Researcher: What is the target, and where does the binder sit?

Modeller: It is the Ig-like C1-type domain of mouse Selection and upkeep of intraepithelial T-cells protein 8. The binder, an antibody Fv, sits across several loops and their adjoining strands. Every structure and binding effect discussed here is computed rather than measured.

Researcher: The target sequence is: AVGLETEIHVQAPDADGVMVECNTGGWFPRPQMEWRDSKGATLPHSLKSYSQDEARFFHMKMTLLLTNMSHGSIICCISNPVTGEEKQTSII

The starting design is: VH: EVQLVQSGAEVKKPGASVKVSCKASGYTDTDYLMHWVRQAPGQGLEWIGGINPGSGKIVYRRKFQGRVTMTADTSTSTVYMELSSLRSEDTAVYYCARLDLRTLVIVWGQGTLVTVSS VL: DVQVTQSPSSLSASVGDRVTITCRSSQSLEFFDIYMLISWYLHKPGKAPQLLIYEASKRASGVPDRFSGSGSGTDFTLTISSLQPEDFATYYCMQLVRMRMTFGQGTKVEIK

What touches what?

Modeller: Numbering is sequential along each chain; binder residues carry VH or VL, and the rest are the target's. VL Arg98 and VL Met99 in CDR-L3 form backbone hydrogen bonds with the Pro81–Val82 loop. In CDR-H3, VH Leu101 rests on Thr83 and VH Leu104 on Phe28 and Pro29. CDR-L1 meets Arg30 and Gln32, while CDR-H2 reaches Thr83 and Glu85.

Researcher: One variant combines VH asparagine 52 to aspartate, VH lysine 57 to leucine, VL phenylalanine 31 to threonine and VL arginine 98 to tyrosine. The first original grazes Glu85; the others hydrogen-bond to Thr83, Gln32 and Pro81–Val82, respectively. Is this deleterious?

Modeller: Yes, predicted binding is far worse. The model cannot place the binder reliably, so no contact explains the loss.

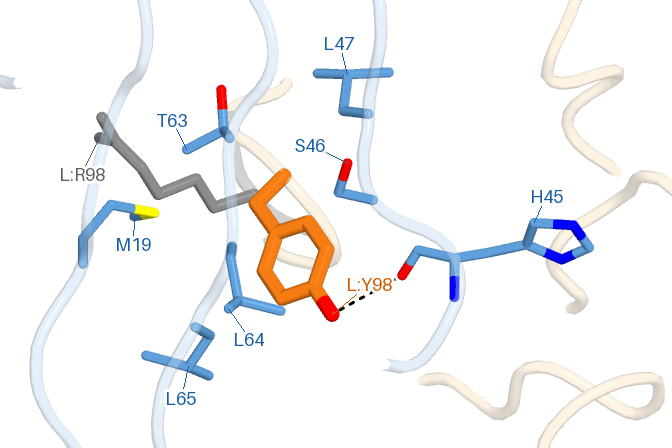
VL arginine 98 (gray) to tyrosine (orange), with the old binder overlaid on the new pose near target His45, Ser46 and Leu47 (blue). Dashes in these pictures mark polar contacts in a single prediction; the text follows the consensus of the predictions, so the two can differ.

Researcher: Take VH arginine 102 to phenylalanine, VL phenylalanine 31 to serine, VL aspartate 33 to asparagine and VL arginine 98 to isoleucine. VH Arg102 grazes Phe28, VL Asp33 grazes Arg30, and the others make those backbone bonds. Which way does binding move?

Modeller: Neither way, in the prediction. VH Phe102 meets Arg56 and Phe57, and VL Asn33 meets Arg30. The backbone bonds survive, probably because they need no particular side chain. The starting design remains the parent.

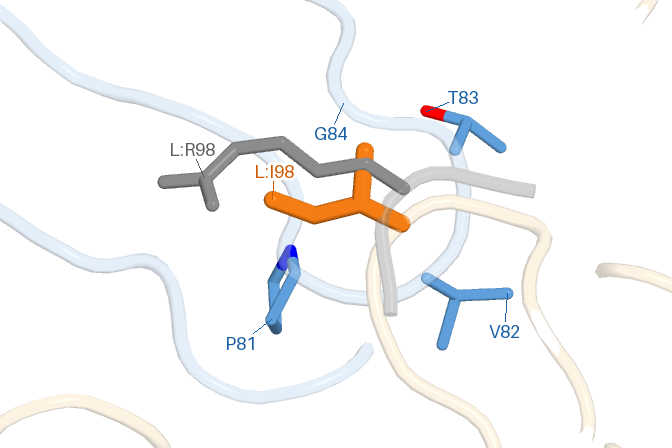
VL arginine 98 to isoleucine beside target Pro81 through Gly84.

Researcher: Would VL tyrosine 35 to glycine compromise the hold? The tyrosine hydrogen-bonds to Arg30's backbone.

Modeller: Unlikely; the predicted hold tightens slightly, and this becomes the parent. Glycine makes no lasting contact, but may let CDR-L1 settle more comfortably.

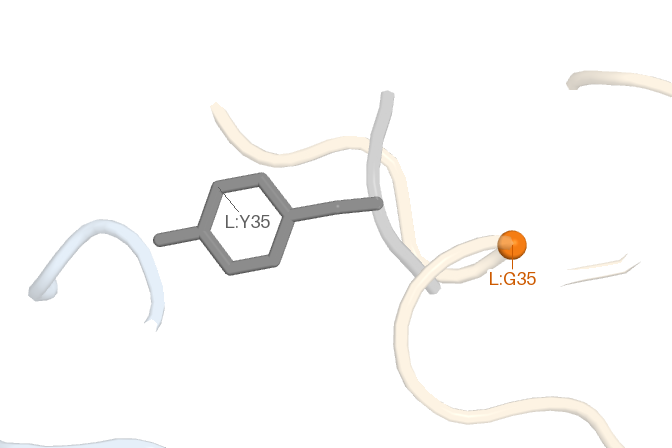
VL tyrosine 35 to glycine, with the old binder overlaid and no target residue near enough to draw.

Researcher: VH Thr103 brushes Phe28 and Arg56. Does changing threonine 103 to serine reduce the hold?

Modeller: No, the modelled hold is unaffected, and the parent stays. Serine brushes the same pair, suggesting the methyl group contributes little.

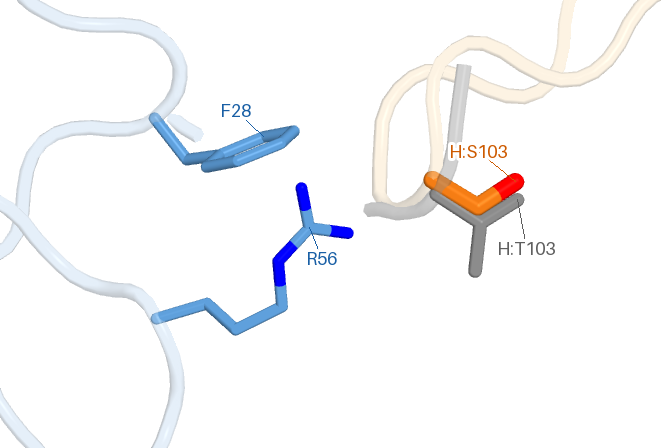
VH threonine 103 to serine near target Phe28 and Arg56.

Researcher: Does VL valine 97 to glutamate strengthen binding? The valine only just reaches Pro81 and Val82.

Modeller: Yes, stronger binding is predicted, and the change is carried forward. Glutamate is equally peripheral, but VH Arg102 gains a backbone bond to Arg56, VL Phe32 meets Tyr50 and VL Met36 meets Arg30. The benefit may be indirect.

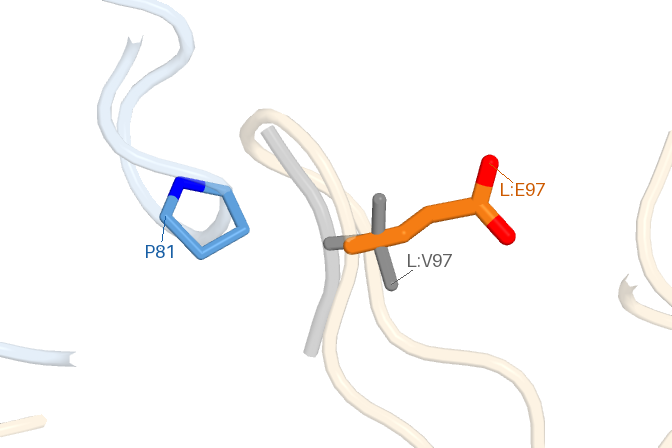
VL valine 97 to glutamate near target Pro81.

Researcher: VL Met36 lies against Phe28, Pro29, Arg30 and Phe58. Is methionine 36 to histidine deleterious?

Modeller: Yes, computed binding is worse. Histidine touches and hydrogen-bonds to Arg30 but leaves the other three. That largely nonpolar patch probably prefers a hydrophobic partner.

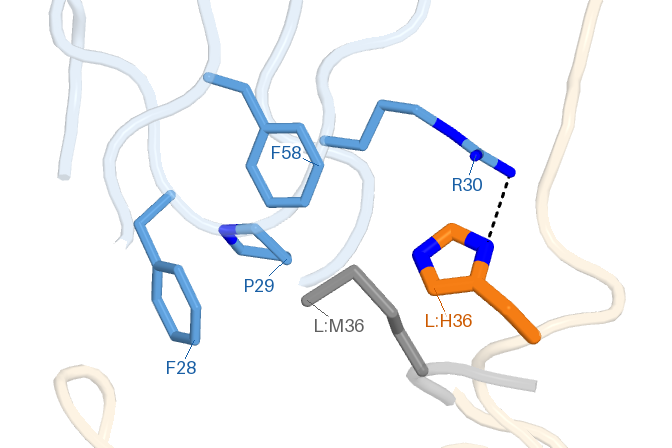
VL methionine 36 to histidine with target Phe28, Pro29, Arg30 and Phe58.

Researcher: VH Arg102 now has its backbone bond to Arg56. In which direction does arginine 102 to tyrosine take binding?

Modeller: No shift is predicted. Tyrosine keeps the bond and touches Ala1, while VL Glu30 gains a salt bridge with Lys48 and VL Met36 leaves Arg30. These differences apparently amount to little.

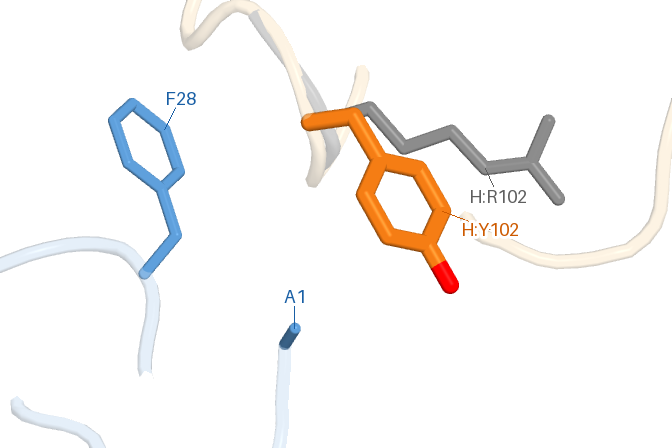
VH arginine 102 to tyrosine near target Ala1 and Phe28.

Researcher: Would VH arginine 102 to asparagine, at that same Arg56 contact, compromise the hold?

Modeller: Unlikely; it is expected to stay the same. Asparagine loses the bond and merely skims Phe28, so the bond seems dispensable. The parent keeps arginine.

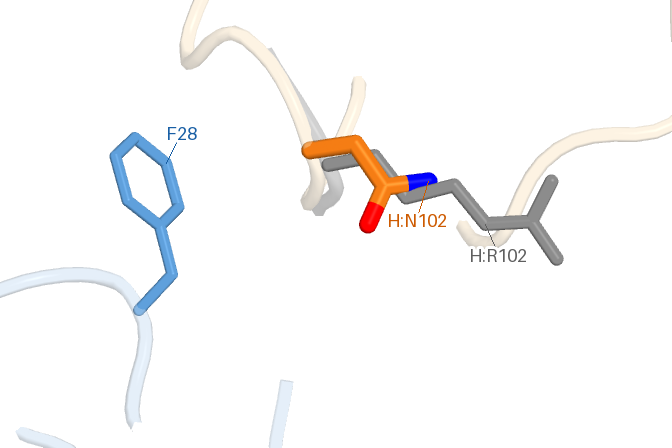
VH arginine 102 to asparagine near target Phe28.

Researcher: Consider, all in VL, phenylalanine 31 to aspartate, phenylalanine 32 to valine, lysine 58 to arginine and glutamate 97 to tryptophan. The first ring touches Gln32 and Lys48, the second Arg30, Lys48, Tyr50 and Met60. The lysine, in CDR-L2, sits near like-charged Arg56, and the glutamate grazes Pro81 and Val82. Is binding stronger?

Modeller: Yes, predicted binding improves, making this the parent. VL Asp31 forms a salt bridge with Lys48 and, like VL Val32, touches Gln32. VL Arg58 leans on Arg56 and VL Trp97 on Pro81. VH Leu104 also reaches Val82, and VL Arg98 hydrogen-bonds to Gln32. Charge pairing and a ring against proline plausibly help, but no change can take sole credit.

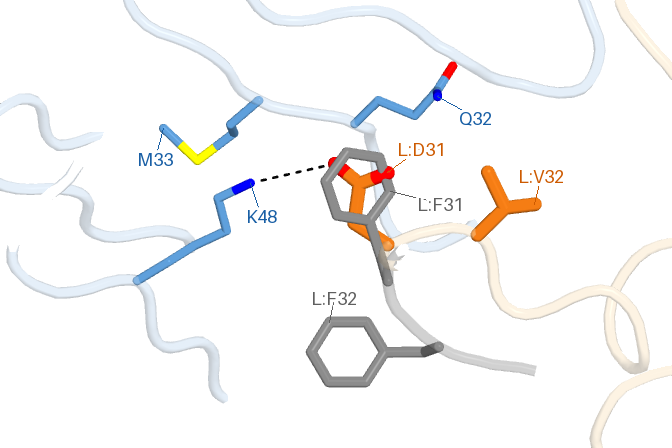
VL phenylalanine 31 to aspartate and phenylalanine 32 to valine, with the old binder overlaid, near target Gln32, Met33 and Lys48.

Researcher: Next come VH leucine 104 to methionine, VL methionine 36 to isoleucine, VL arginine 98 to methionine and VL methionine 99 to serine. The first two originals cover Phe28 and Pro29; the others grip Pro81 through Gly84. Is this deleterious?

Modeller: Yes, severely so in the model. The backbone bonds persist, but VH Met104 misses Pro29, VL Met98 lacks the Gln32 bond, and VL Ser99 trades packing against Thr83 for a hydrogen bond. Backbone pairing alone seems insufficient.

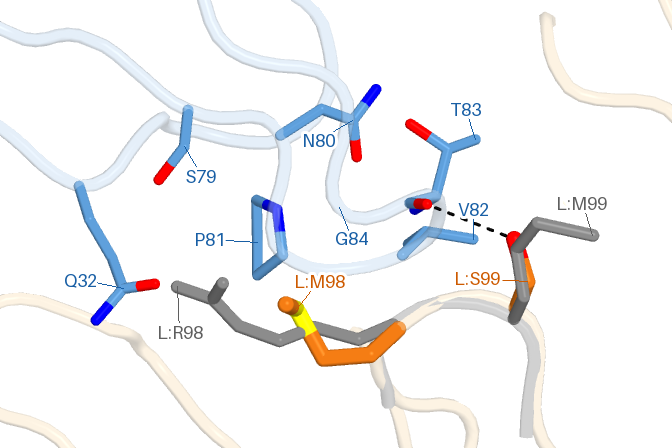
VL arginine 98 to methionine and methionine 99 to serine beside target Gln32 and Ser79 through Gly84.

Researcher: What about VH arginine 102 to valine, VL leucine 37 to valine, VL tryptophan 97 to phenylalanine and VL methionine 99 to isoleucine? The arginine skims Phe28, the leucine and tryptophan touch Pro81, and the methionine covers Thr83. Which way does binding go?

Modeller: Downward, by prediction. VL Phe97 and VL Ile99 keep those partners, but VL Val37 falls short of Pro81 and VH Leu104 leaves Val82. Looser packing around this loop may be responsible.

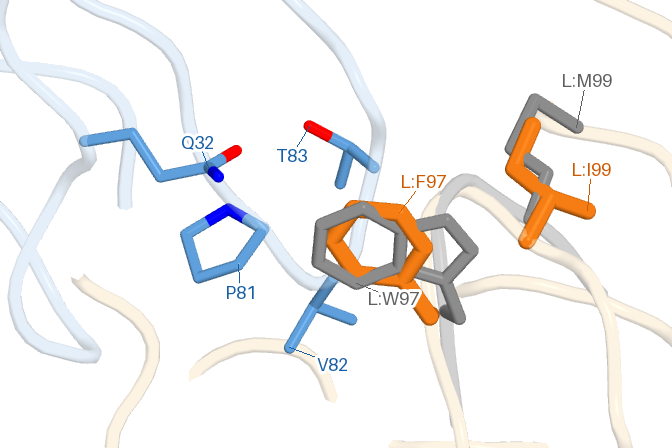
VL tryptophan 97 to phenylalanine and methionine 99 to isoleucine with target Gln32, Pro81, Val82 and Thr83.

Researcher: Would VH leucine 101 to valine, VH arginine 102 to methionine, VL tryptophan 97 to phenylalanine and VL methionine 99 to tryptophan compromise the hold? The originals border Thr83, Phe28, Pro81 and Thr83 again.

Modeller: Likely, yes; the computed hold weakens. VH Met102 reaches Ala1 and Phe57, and Thr83 stays covered, but VH Leu104 leaves Val82 and VL Arg98 leaves Gly84. Resizing the side chains around Thr83 may disturb the fit.

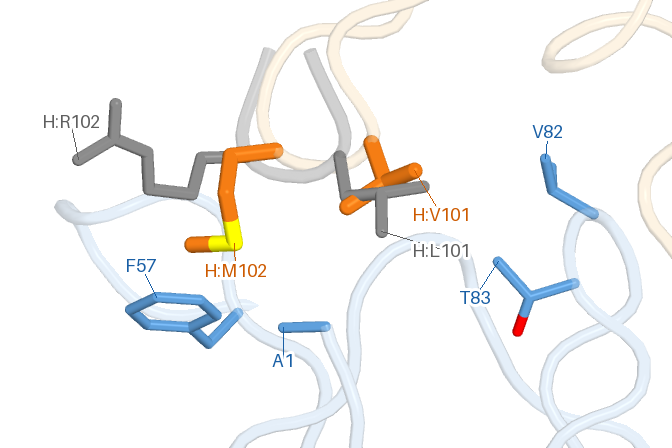
VH leucine 101 to valine and arginine 102 to methionine with target Ala1, Phe57, Val82 and Thr83.

Researcher: Within VL, take aspartate 33 to glutamine, leucine 96 to lysine, tryptophan 97 to tyrosine and arginine 98 to leucine. The first two graze Arg30 and Val82, the tryptophan touches Pro81, and the arginine reaches Gln32 and Gly84. Is the hold reduced?

Modeller: Yes, a reduction is predicted. VL Gln33 meets Arg30 and VL Tyr97 bonds to Gln32, but VL Leu98 loses Gln32 and Gly84. That loss, or VL Lys96's charge near nonpolar Val82, could contribute.

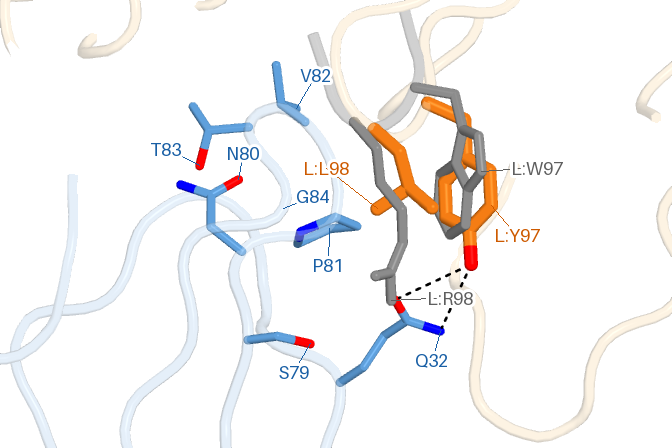
VL arginine 98 to leucine and tryptophan 97 to tyrosine beside target Gln32 and Ser79 through Gly84.

Researcher: Another variant has VH leucine 99 to alanine, VH leucine 104 to isoleucine, VL aspartate 31 to threonine and VL tryptophan 97 to methionine. In order, the originals graze Val82, cover Phe28, Pro29 and Val82, pair with Lys48, and touch Pro81. Does it bind more strongly than the parent?

Modeller: No, modelled binding is much weaker. VH Ile104 keeps its partners, but VH Ala99 makes no lasting contact, VL Thr31 lacks the salt bridge, and VL Met97 hardly reaches Pro81. Thinner hydrophobic packing is a plausible cause.

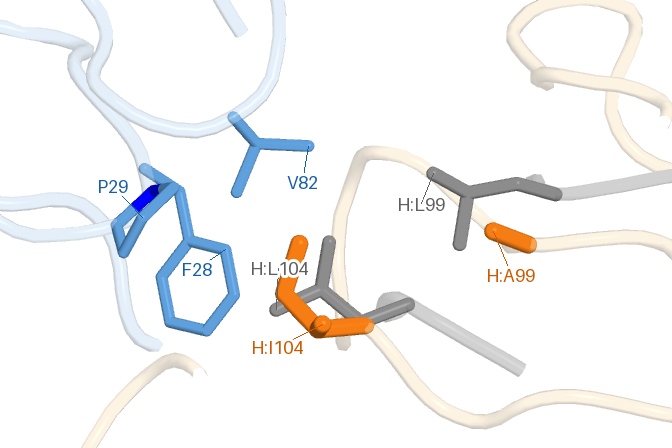
VH leucine 104 to isoleucine and leucine 99 to alanine with target Phe28, Pro29 and Val82.

Researcher: Is combining VH arginine 102 to tyrosine, VL methionine 36 to phenylalanine, VL arginine 58 to lysine and VL arginine 98 to asparagine deleterious? The first two sit by Phe28, the third on Arg56, and the fourth spans Gln32 and Gly84.

Modeller: Yes, predicted binding is worse. VL Phe36 adds Phe58, but VL Asn98 retains only its backbone bonds and VL Trp97 leaves Pro81. A poorer CDR-L3 fit may outweigh the gain.

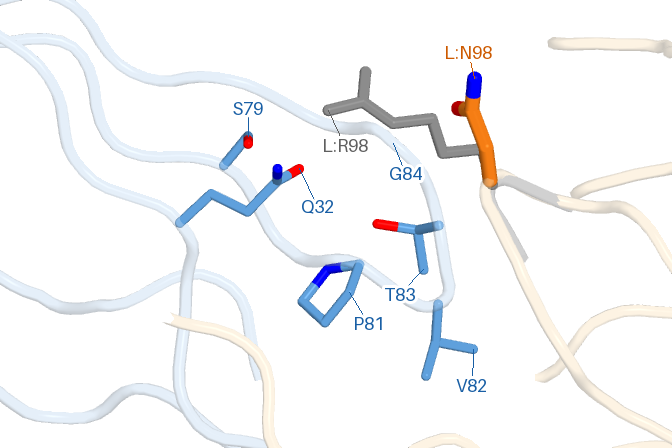
VL arginine 98 to asparagine near target Gln32, Ser79 and Pro81 through Gly84.

Researcher: VL Asp31 touches Gln32 and pairs with Lys48. Which way does aspartate 31 to arginine move binding?

Modeller: Computed binding stays level. Arginine scarcely reaches Lys48, while VL Asp33 forms a salt bridge with Arg30. The Lys48 pairing therefore looks replaceable.

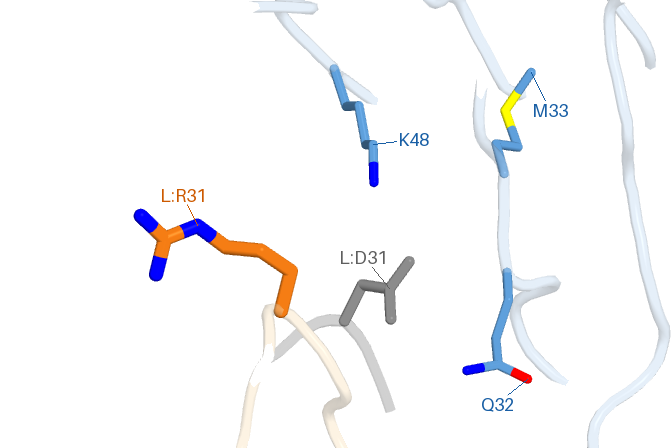
VL aspartate 31 to arginine near target Gln32, Met33 and Lys48.

Researcher: In this parent VH Arg102 only skims Phe28. Would arginine 102 to tyrosine compromise the hold here?

Modeller: Unlikely; the expected hold is about the same. Tyrosine lies against Ala1 and Phe57, but extra contact at this edge again seems to add little.

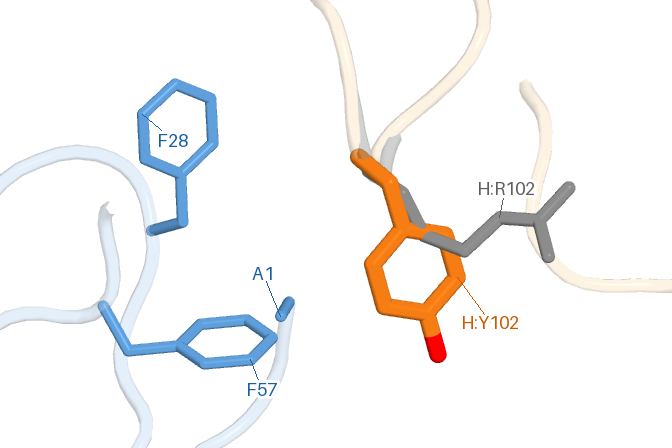
VH arginine 102 to tyrosine with target Ala1, Phe28 and Phe57.

Researcher: VH Asn52 brushes Glu85. Does asparagine 52 to aspartate alone reduce the hold?

Modeller: No, the predicted hold is unaffected. Aspartate makes no persistent contact, perhaps staying far enough from Glu85 to avoid repulsion.

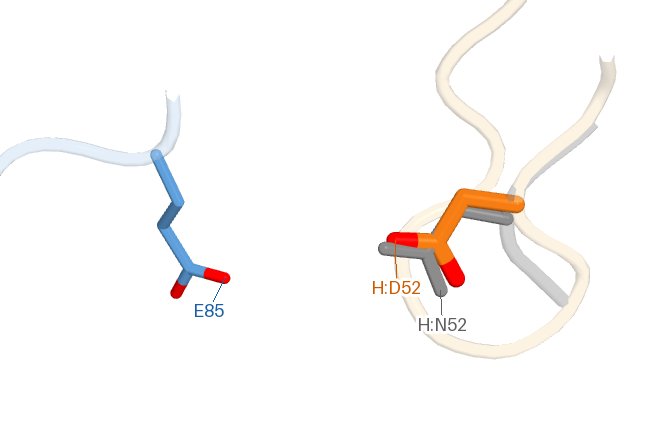
VH asparagine 52 to aspartate near target Glu85.

Researcher: Does VH asparagine 52 to lysine, beside the same glutamate, strengthen binding?

Modeller: No, modelled binding matches the parent, which stays. Lysine forms a salt bridge with Glu85, but the cost of shedding water may cancel the attraction.

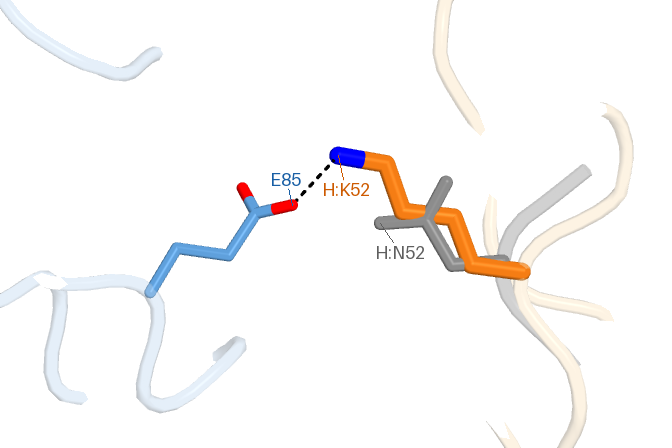
VH asparagine 52 to lysine near target Glu85.

Researcher: Which design is best overall?

Modeller: The one carrying, all in VL, phenylalanine 31 to aspartate, phenylalanine 32 to valine, tyrosine 35 to glycine, lysine 58 to arginine and valine 97 to tryptophan. Its predicted binding is far better than the starting design's, with a confidently modelled interface.

Its sequence is: VH: EVQLVQSGAEVKKPGASVKVSCKASGYTDTDYLMHWVRQAPGQGLEWIGGINPGSGKIVYRRKFQGRVTMTADTSTSTVYMELSSLRSEDTAVYYCARLDLRTLVIVWGQGTLVTVSS VL: DVQVTQSPSSLSASVGDRVTITCRSSQSLEDVDIGMLISWYLHKPGKAPQLLIYEASRRASGVPDRFSGSGSGTDFTLTISSLQPEDFATYYCMQLWRMRMTFGQGTKVEIK

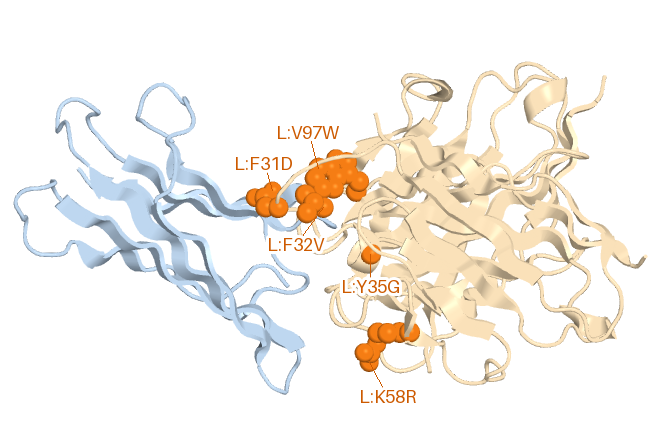
The whole final complex, with the target pale blue, the binder pale orange and side chains differing from the start as orange spheres.

Researcher: So what does this target want from a binder?

Modeller: The predictions favor backbone pairing with Pro81 and Val82, surrounded by well-fitted side chains: VL Trp97 and VL Leu37 on Pro81, VL Met99 and VH Leu101 on Thr83, and the long, polar VL Arg98 reaching Gln32. They also favor hydrophobic cover for Phe28 and Pro29 from VH Leu104 and VL Met36, and less bulk at VL positions 31, 32 and 35, although VL position 31 also accepts arginine. Much of this rests on combined changes, so individual shares are uncertain.

They argue against a polar replacement for VL Met36 and against reshaping several packing residues together; both variants replacing VH Leu104 fare far worse. VH positions 52, 102 and 103 are tolerant, and an added contact or salt bridge at those edges brings no predicted gain by itself.